Scientist: How does a binder grip a site crowded with acidic side chains, where burying a carboxylate without a partner is costly? The target is lipoate--protein ligase from Ignisphaera, and the binder is a nanobody, numbered sequentially along its chain.

Target: MAIQLERTIRARGGKTVTIYMKISNCRILDIAITGDFFSYPEDAIERLERALALCASIACIELAIDTISRSAHLLGVEWEELKQYLVDMFRLGCQ

Starting nanobody: DVQLQASGGGSVQAGGSLRLSCVASQNIFSLYSMGWYRQVPGSQRERVALIKSGHPFYAGSVEGRFTISRDNAKNSIYLQMNNLKPEDSAVYYCRAYRDSYYWGQGTQVTVSS

In silico complex, binder last:
């Protein structure tokens, strides 16, 4: 059975991040991340979403963040904040 | 390449409704995301609504008033805009993402008080 989670979080810089995560058997089936923060390159979040697809562990999520953050910048949210939001949601959906 | 054609703009009085349409040249299920942006002259385009992974997202300023939807048979997405306000006046653009961003031509929405 898949669990669908959605959270809207206010980042420390005042921007809003909305995360939708669909999880089944501790595996991410769908992920969508949006908000009023900025990314450079502009498709960094789409690349992150694709890297997160089918992740079945916290280590996978952390690797995806680490990989994308080497070549991309966010304004209005920090990569470490985003990582923690994703990990927290994954733990919740994996219970 | 993805080609997008937006239509449905027009003039309406405050409190009114409009429905925008965007037809894609490819099957919209093959597109990673699709959505609507708007631009007032002299400003950056701002996100209004988008669909990612089949899930809708809205800018705070339009939440509860606008609804984005898909019609797979017509290869289209729509933006139903209700309770329109003068500040919603802008050129509205459809955008899709597959391997990069693709933009449609704009359609003008004008809301008079």
């Amino acid at each position: 059975m898949a669990i669908q989670l959605e959270r809207t979080i206010r980042a420390r810089g005042g921007k809003t991040v909305t995360i939708y995560m669909k999880i089944s058997n501790c595996r991410i089936l769908d992920i969508a991340i949006t908000g009023d923060f900025f990314s450079y390159p502009e498709d960094a979040i789409e690349r992150l979403e694709r890297a997160l697809a089918l992740c079945a562990s916290i280590a996978c999520i952390e690797l995806a963040i680490d990989t994308i953050s080497r070549s991309a910048h966010l304004l209005g949210v920090e990569w470490e904040e985003l990582k923690q939001y994703l990990v927290d949601m994954f733990r919740l959906g994996c219970q | 390449d993805v080609q997008l054609q937006a239509s449905g703009g027009g003039s309406v009085q405050a409190g009114g409704s409009l429905r925008l349409s965007c037809v894609a040249s490819q099957n919209i299920f093959s597109l990673y995301s699709m959505g609507w942006y708007r631009q007032v002259p002299g400003s950056q385009r701002e996100r209004v609504a988008l669909i990612k992974s089949g899930h809708p997202f809205y800018a705070g300023s339009v939440e509860g008033r606008f609804t984005i939807s898909r019609d797979n048979a017509k290869n289209s997405i729509y933006l139903q805009m209700n309770n329109l306000k003068p500040e919603d006046s802008a050129v509205y653009y459809c955008r899709a993402y597959r391997d990069s961003y693709y933009w449609g031509q704009g359609t003008q929405v004008t809301v008079s008080s």

Colleague: Every structure and outcome here is predicted, and none is measured. At the start, binder Tyr32 (CDR1), Lys52 (CDR2), Tyr97 and Tyr101 (CDR3) face a target loop and helix bearing Glu42, Asp43, Glu46, Glu49 and Arg50. Binder Ser53, His55 and Phe57, also in CDR2, meet the neighbouring strands.

Scientist: Up, down, or flat: predicted binding after Y101F?

Colleague: Up, so this becomes the running best. Binder Tyr101 hydrogen-bonds to target Glu46 and the Glu42 backbone. Phenylalanine gives up those bonds but still rests against Glu42, Asp43 and Glu46, suggesting that the packing is worth more than the hydroxyl.

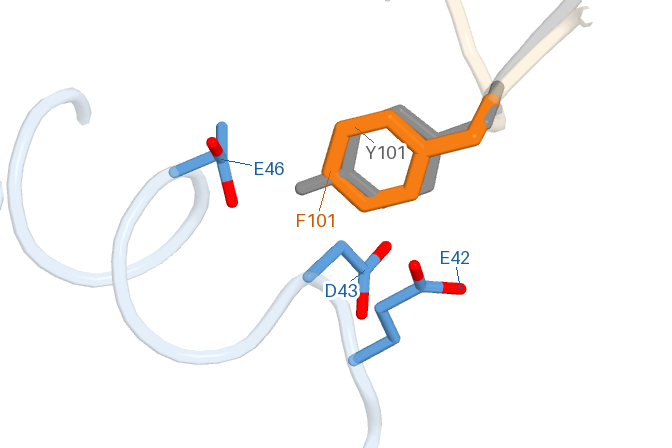
Y101F beside target Glu42, Asp43 and Glu46, with the old side chain gray, the new one orange and target residues blue. Only one of the repeated predictions is pictured each time, with dashes for its possible hydrogen bonds; the discussion ignores those that don't recur across predictions.

Scientist: Is the variant with R98L and F101Y a stronger or weaker binder than the running best?

Colleague: Weaker, by prediction, and it is dropped. In CDR3, Leu98 keeps the backbone hydrogen bond to target Arg50, while Tyr101 regains its bond to target Glu46. Undoing the previous step plausibly costs something, though this pair doesn't separate the replacements.

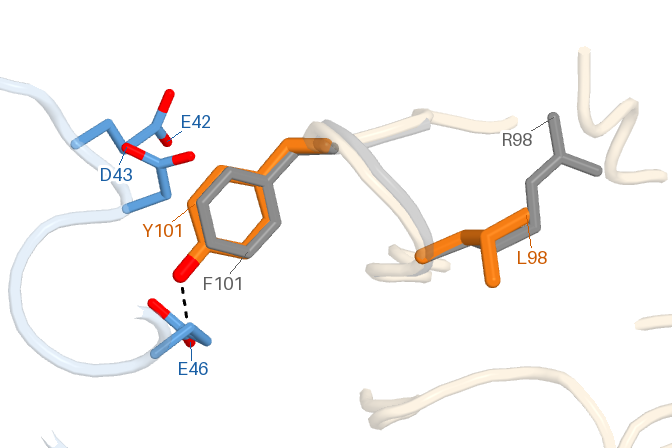
R98L and F101Y, with target Glu42, Asp43 and Glu46.

Scientist: Can you tell me whether Y97Q with F101Y damages the interface?

Colleague: Yes, binding is expected to suffer greatly. Binder Tyr97 lies against target Asp43 and Glu46 and hydrogen-bonds to Asp43. Glutamine may lack the breadth to stand in for that ring, but the variant has no reliable placement, and position 101 changes too.

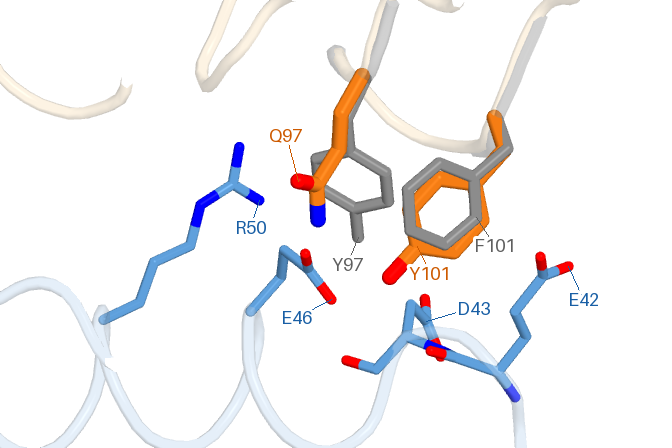
Y97Q and F101Y laid onto the earlier pose, with target Glu42, Asp43, Glu46 and Arg50.

Scientist: Does Y32G with F101M reduce affinity?

Colleague: Yes, predicted affinity falls sharply. Binder Gly32 loses the tyrosine's contacts with target Glu46 and Glu49, and Met101 touches target Glu42 and Asp43 but not Glu46. The binder's framework Arg47 picks up target Thr34 and Gly35, apparently too little to offset a thinner hold on the helix.

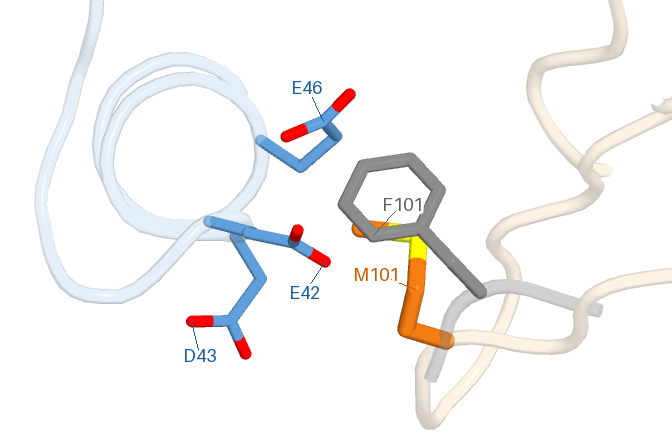
F101M beside target Glu42, Asp43 and Glu46.

Scientist: Would you class binding after H55R as increased, decreased, or unchanged?

Colleague: Increased in the predictions, so Arg55 joins Phe101 in the running best. Histidine's hydrogen bond to target Glu6 becomes a salt bridge, and contact with target Tyr20 remains. Binder Ser53 also engages target Tyr20, Asp30 and Ile31. A long, positive side chain seems well suited to a carboxylate beside an aromatic ring.

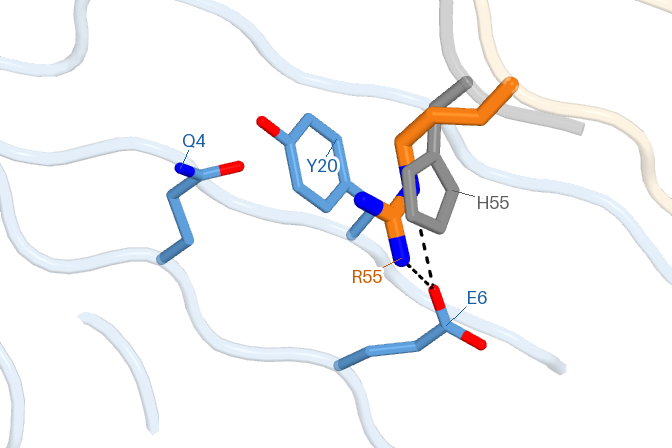
H55R beside target Gln4, Glu6 and Tyr20.

Scientist: Would S100P hurt how this binder sticks?

Colleague: Yes, it's predicted to hurt badly. Binder Ser100 has no stable target contact, so lost contacts don't explain it, and the variant cannot be placed with confidence. Proline restricts the backbone and may distort CDR3.

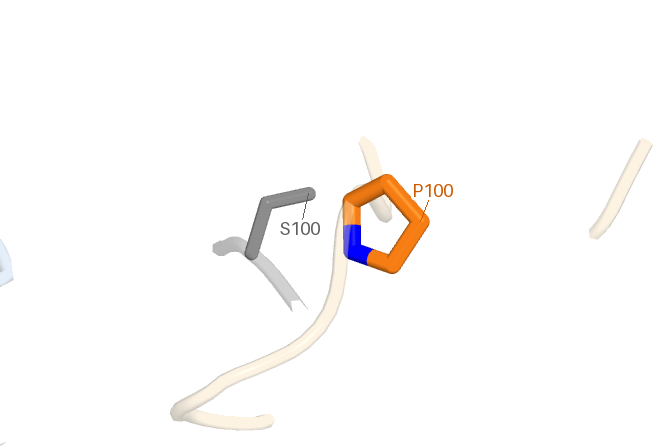
S100P laid onto the earlier pose, with no target residue near enough to draw.

Scientist: Y32E with F101L: is binding up, down, or flat?

Colleague: Up, as modelled, and both are carried forward with Arg55. Binder position 32 leaves target Glu46 and Glu49 to form a salt bridge with Arg50, while Leu101 sits against target Glu42 and Asp43. Target Glu46 gains a hydrogen bond from binder Ser33 and a salt bridge from binder Arg95. Better charge pairing may explain the gain, but neither replacement can take the credit alone.

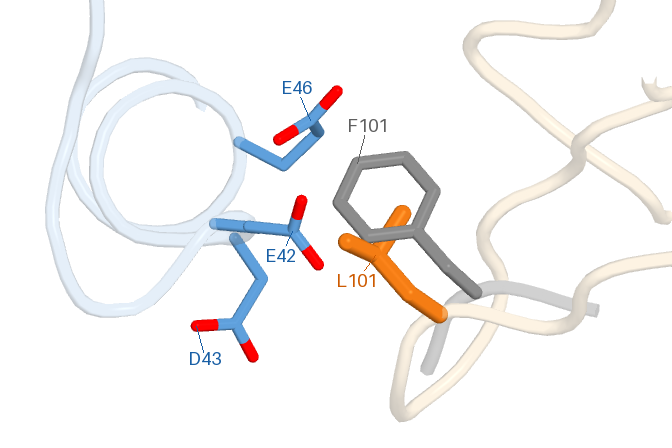
F101L beside target Glu42, Asp43 and Glu46.

Scientist: Is the L101K variant stronger or weaker than the running best?

Colleague: Far weaker, by prediction. Lysine might seem a natural partner for target Glu42 and Asp43, yet it holds on to neither. The pose shifts, binder Glu32 loses its salt bridge, and the binder's own Glu46 comes close to the like-charged target Asp36. Position 101 appears to need nonpolar packing despite its acidic surroundings.

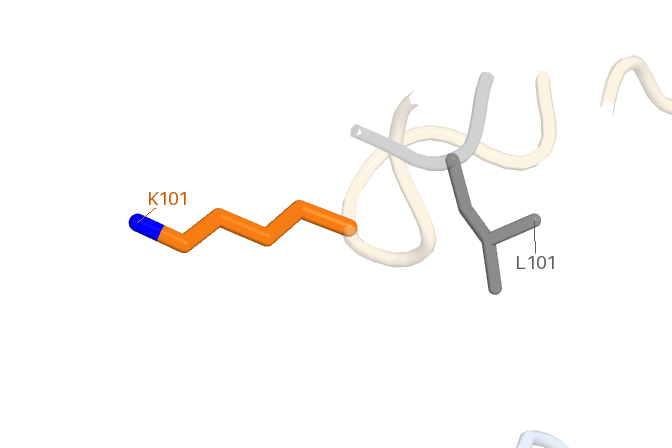
L101K with the old binder laid onto the new pose, and no target residue near enough to draw.

Scientist: Does F29S damage the interface?

Colleague: No, binding is expected to hold, and the running best stays. Neither side chain at this CDR1 position keeps contact with the target. Elsewhere, binder Asp99 gains a salt bridge to target Arg50 and binder Ser33 lets go of target Glu46, among changes that may cancel out.

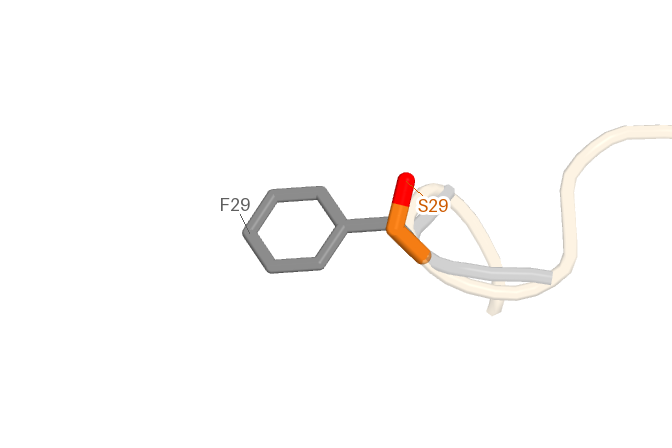
F29S, with no target residue near enough to draw.

Scientist: Do R55L and Y97S together reduce affinity?

Colleague: Yes, computed affinity drops steeply, and no trustworthy pose emerges. Leucine cannot make binder Arg55's salt bridge to target Glu6, and serine is probably too small to cover target Asp43, Glu46 and Arg50 as Tyr97 does. Either loss could be responsible.

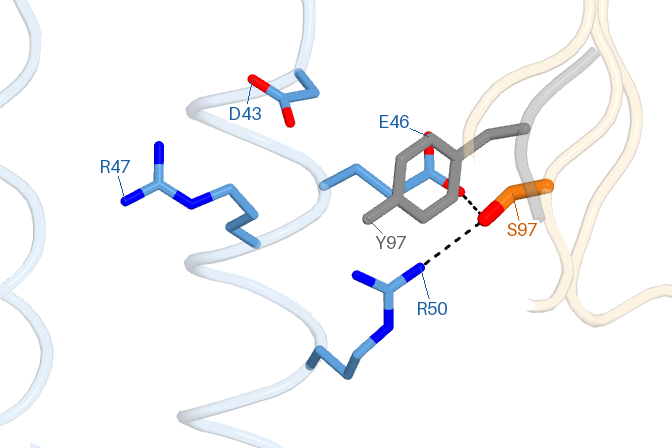
Y97S beside target Asp43, Glu46, Arg47 and Arg50.

Scientist: Classify binding after F57M: increased, decreased, or unchanged.

Colleague: Greatly decreased, in the predictions. Binder Phe57 lies across target Thr18, Ala32 and Thr34 on the strands. With methionine there is no dependable pose, which suggests that this patch needs a flat, rigid ring and that hydrophobicity alone falls short.

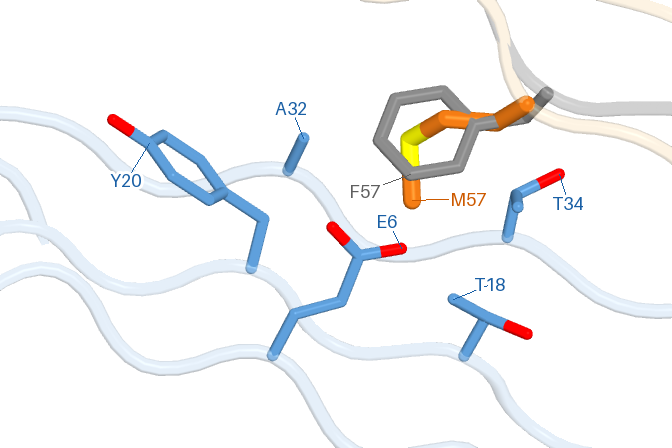
F57M beside target Glu6, Thr18, Tyr20, Ala32 and Thr34.

Scientist: Would R55Y hurt the binder's grip?

Colleague: Yes, it's predicted to hurt a great deal. Binder Tyr55 still touches target Tyr20 and hydrogen-bonds to it and to Gln4, but the salt bridge with Glu6 is gone. Neutral hydrogen bonds seem a poor substitute for that charge pair.

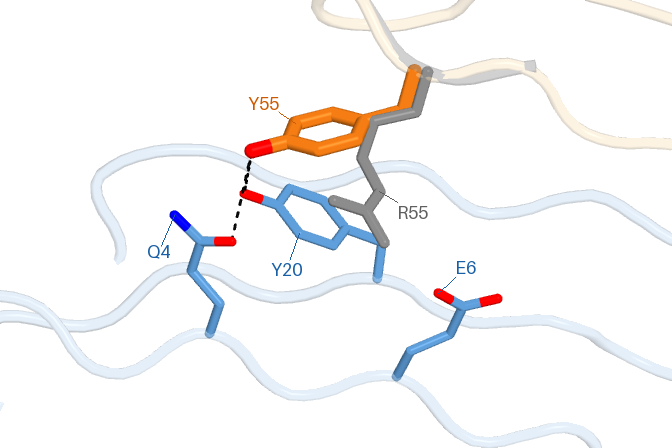
R55Y beside target Gln4, Glu6 and Tyr20.

Scientist: Up, down, or flat after S33L with Y97H?

Colleague: Predicted binding is far down, and the pose is uncertain. Binder Ser33 and Tyr97 both contact target Glu46 in the running best. Leucine cannot supply serine's hydrogen bond and may crowd the site, while histidine offers a smaller ring. This step doesn't tell those effects apart.

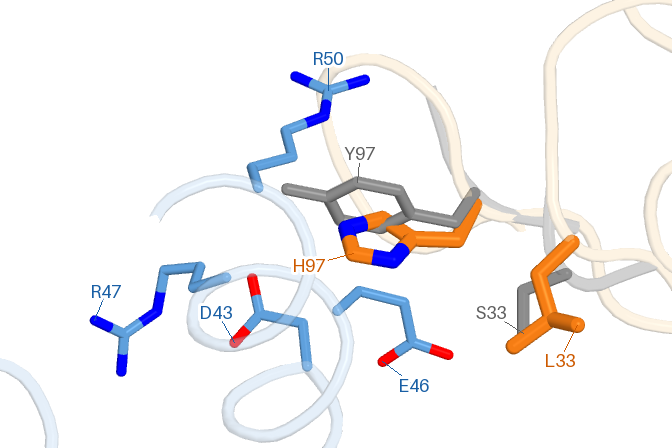
S33L and Y97H laid onto the earlier pose, with target Asp43, Glu46, Arg47 and Arg50.

Scientist: Does R98L alone make a stronger or weaker binder?

Colleague: Neither: it is modelled about on par with the running best and isn't kept. Binder position 98 bonds to target Arg50 through its backbone, which leucine can do too. That points to Tyr101 as the trouble in the earlier pairing, although the surrounding design now differs.

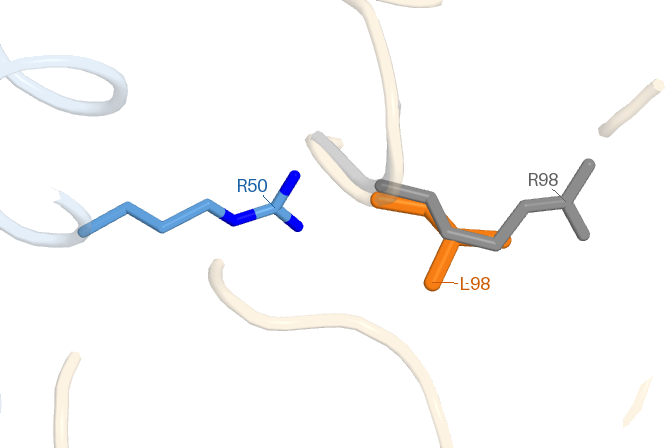
R98L beside target Arg50.

Scientist: Can you say whether S53D with D99Q damages the interface?

Colleague: Yes, binding is expected to suffer severely, and no convincing pose forms. Binder Ser53 hydrogen-bonds to target Asp30 and the Ile31 backbone, so aspartate there would probably be repelled. Binder Asp99 only grazes target Arg50, but a contribution from its replacement can't be excluded.

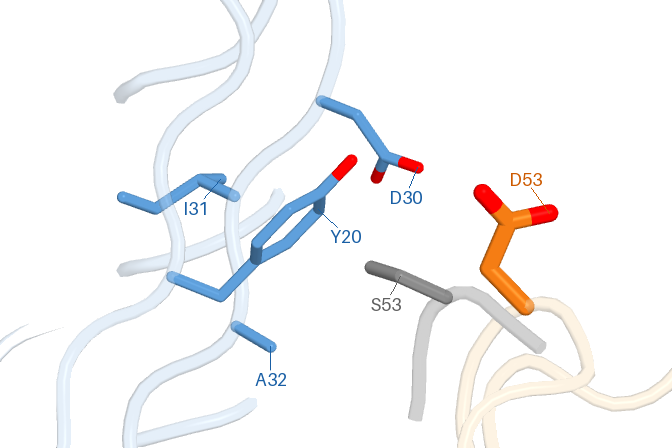
S53D laid onto the earlier pose, with target Tyr20, Asp30, Ile31 and Ala32.

Scientist: Does E32L with S100R reduce affinity?

Colleague: No, predicted affinity seems steady, and the running best stands. Binder Leu32 leans on target Arg50 in place of the salt bridge, and binder Tyr97 gains a hydrogen bond to that arginine. Binder Arg100 loses serine's faint contact with target Asp43 and finds no lasting partner. The salt bridge at position 32 therefore looks replaceable.

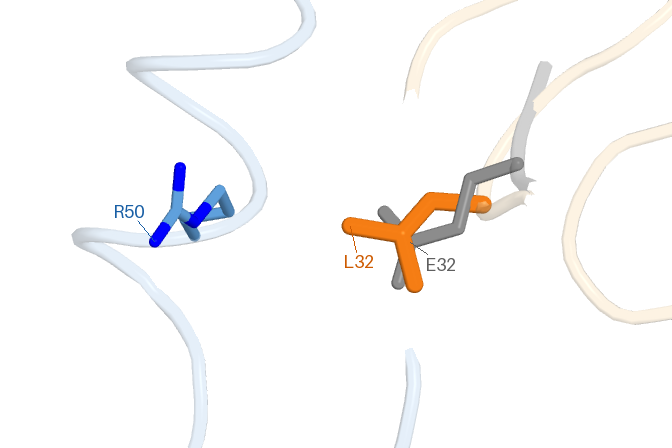
E32L beside target Arg50.

Scientist: Which design comes out best overall?

Colleague: The one carrying Y32E, H55R and Y101L relative to the start. It is predicted to bind far better, with a confidently modelled interface that also draws in framework Gln44, Arg45 and Arg47.

Final nanobody: DVQLQASGGGSVQAGGSLRLSCVASQNIFSLESMGWYRQVPGSQRERVALIKSGRPFYAGSVEGRFTISRDNAKNSIYLQMNNLKPEDSAVYYCRAYRDSLYWGQGTQVTVSS

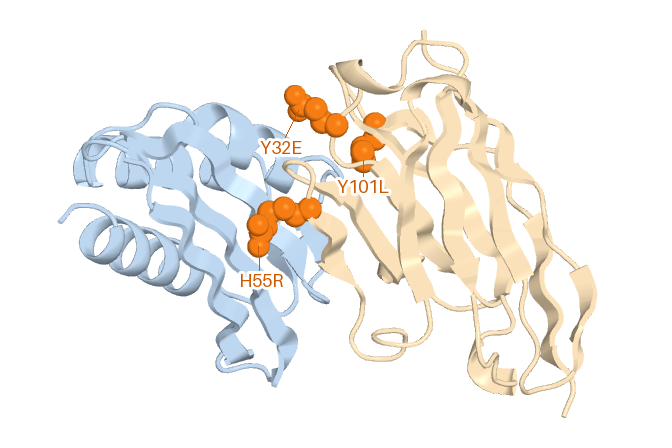
The final complex, with the target pale blue, the binder pale orange and side chains that differ from the start as orange spheres.

Scientist: So what does this target want from a binder?

Colleague: On the strands, the predictions favor arginine at binder position 55 for target Glu6, an aromatic ring at 57, and probably a small, neutral hydrogen-bonding residue at 53. Along the acidic loop and helix, they favor nonpolar leucine or phenylalanine at binder position 101. Binder Tyr97 and Ser33 look worth keeping, though they change only in paired replacements. Binder Lys52 and Arg95, never varied, supply the positive partners for target Glu46.

Binder positions 29 and 98 appear tolerant, and 32 can meet target Arg50 with glutamate or, alongside Arg100, leucine. The predictions argue against lysine at 101, proline at 100, tyrosine at 55 and methionine at 57, and less certainly against aspartate at 53 or glycine at 32. Even on this acidic surface, positive charge seems to help only where it reaches a particular carboxylate.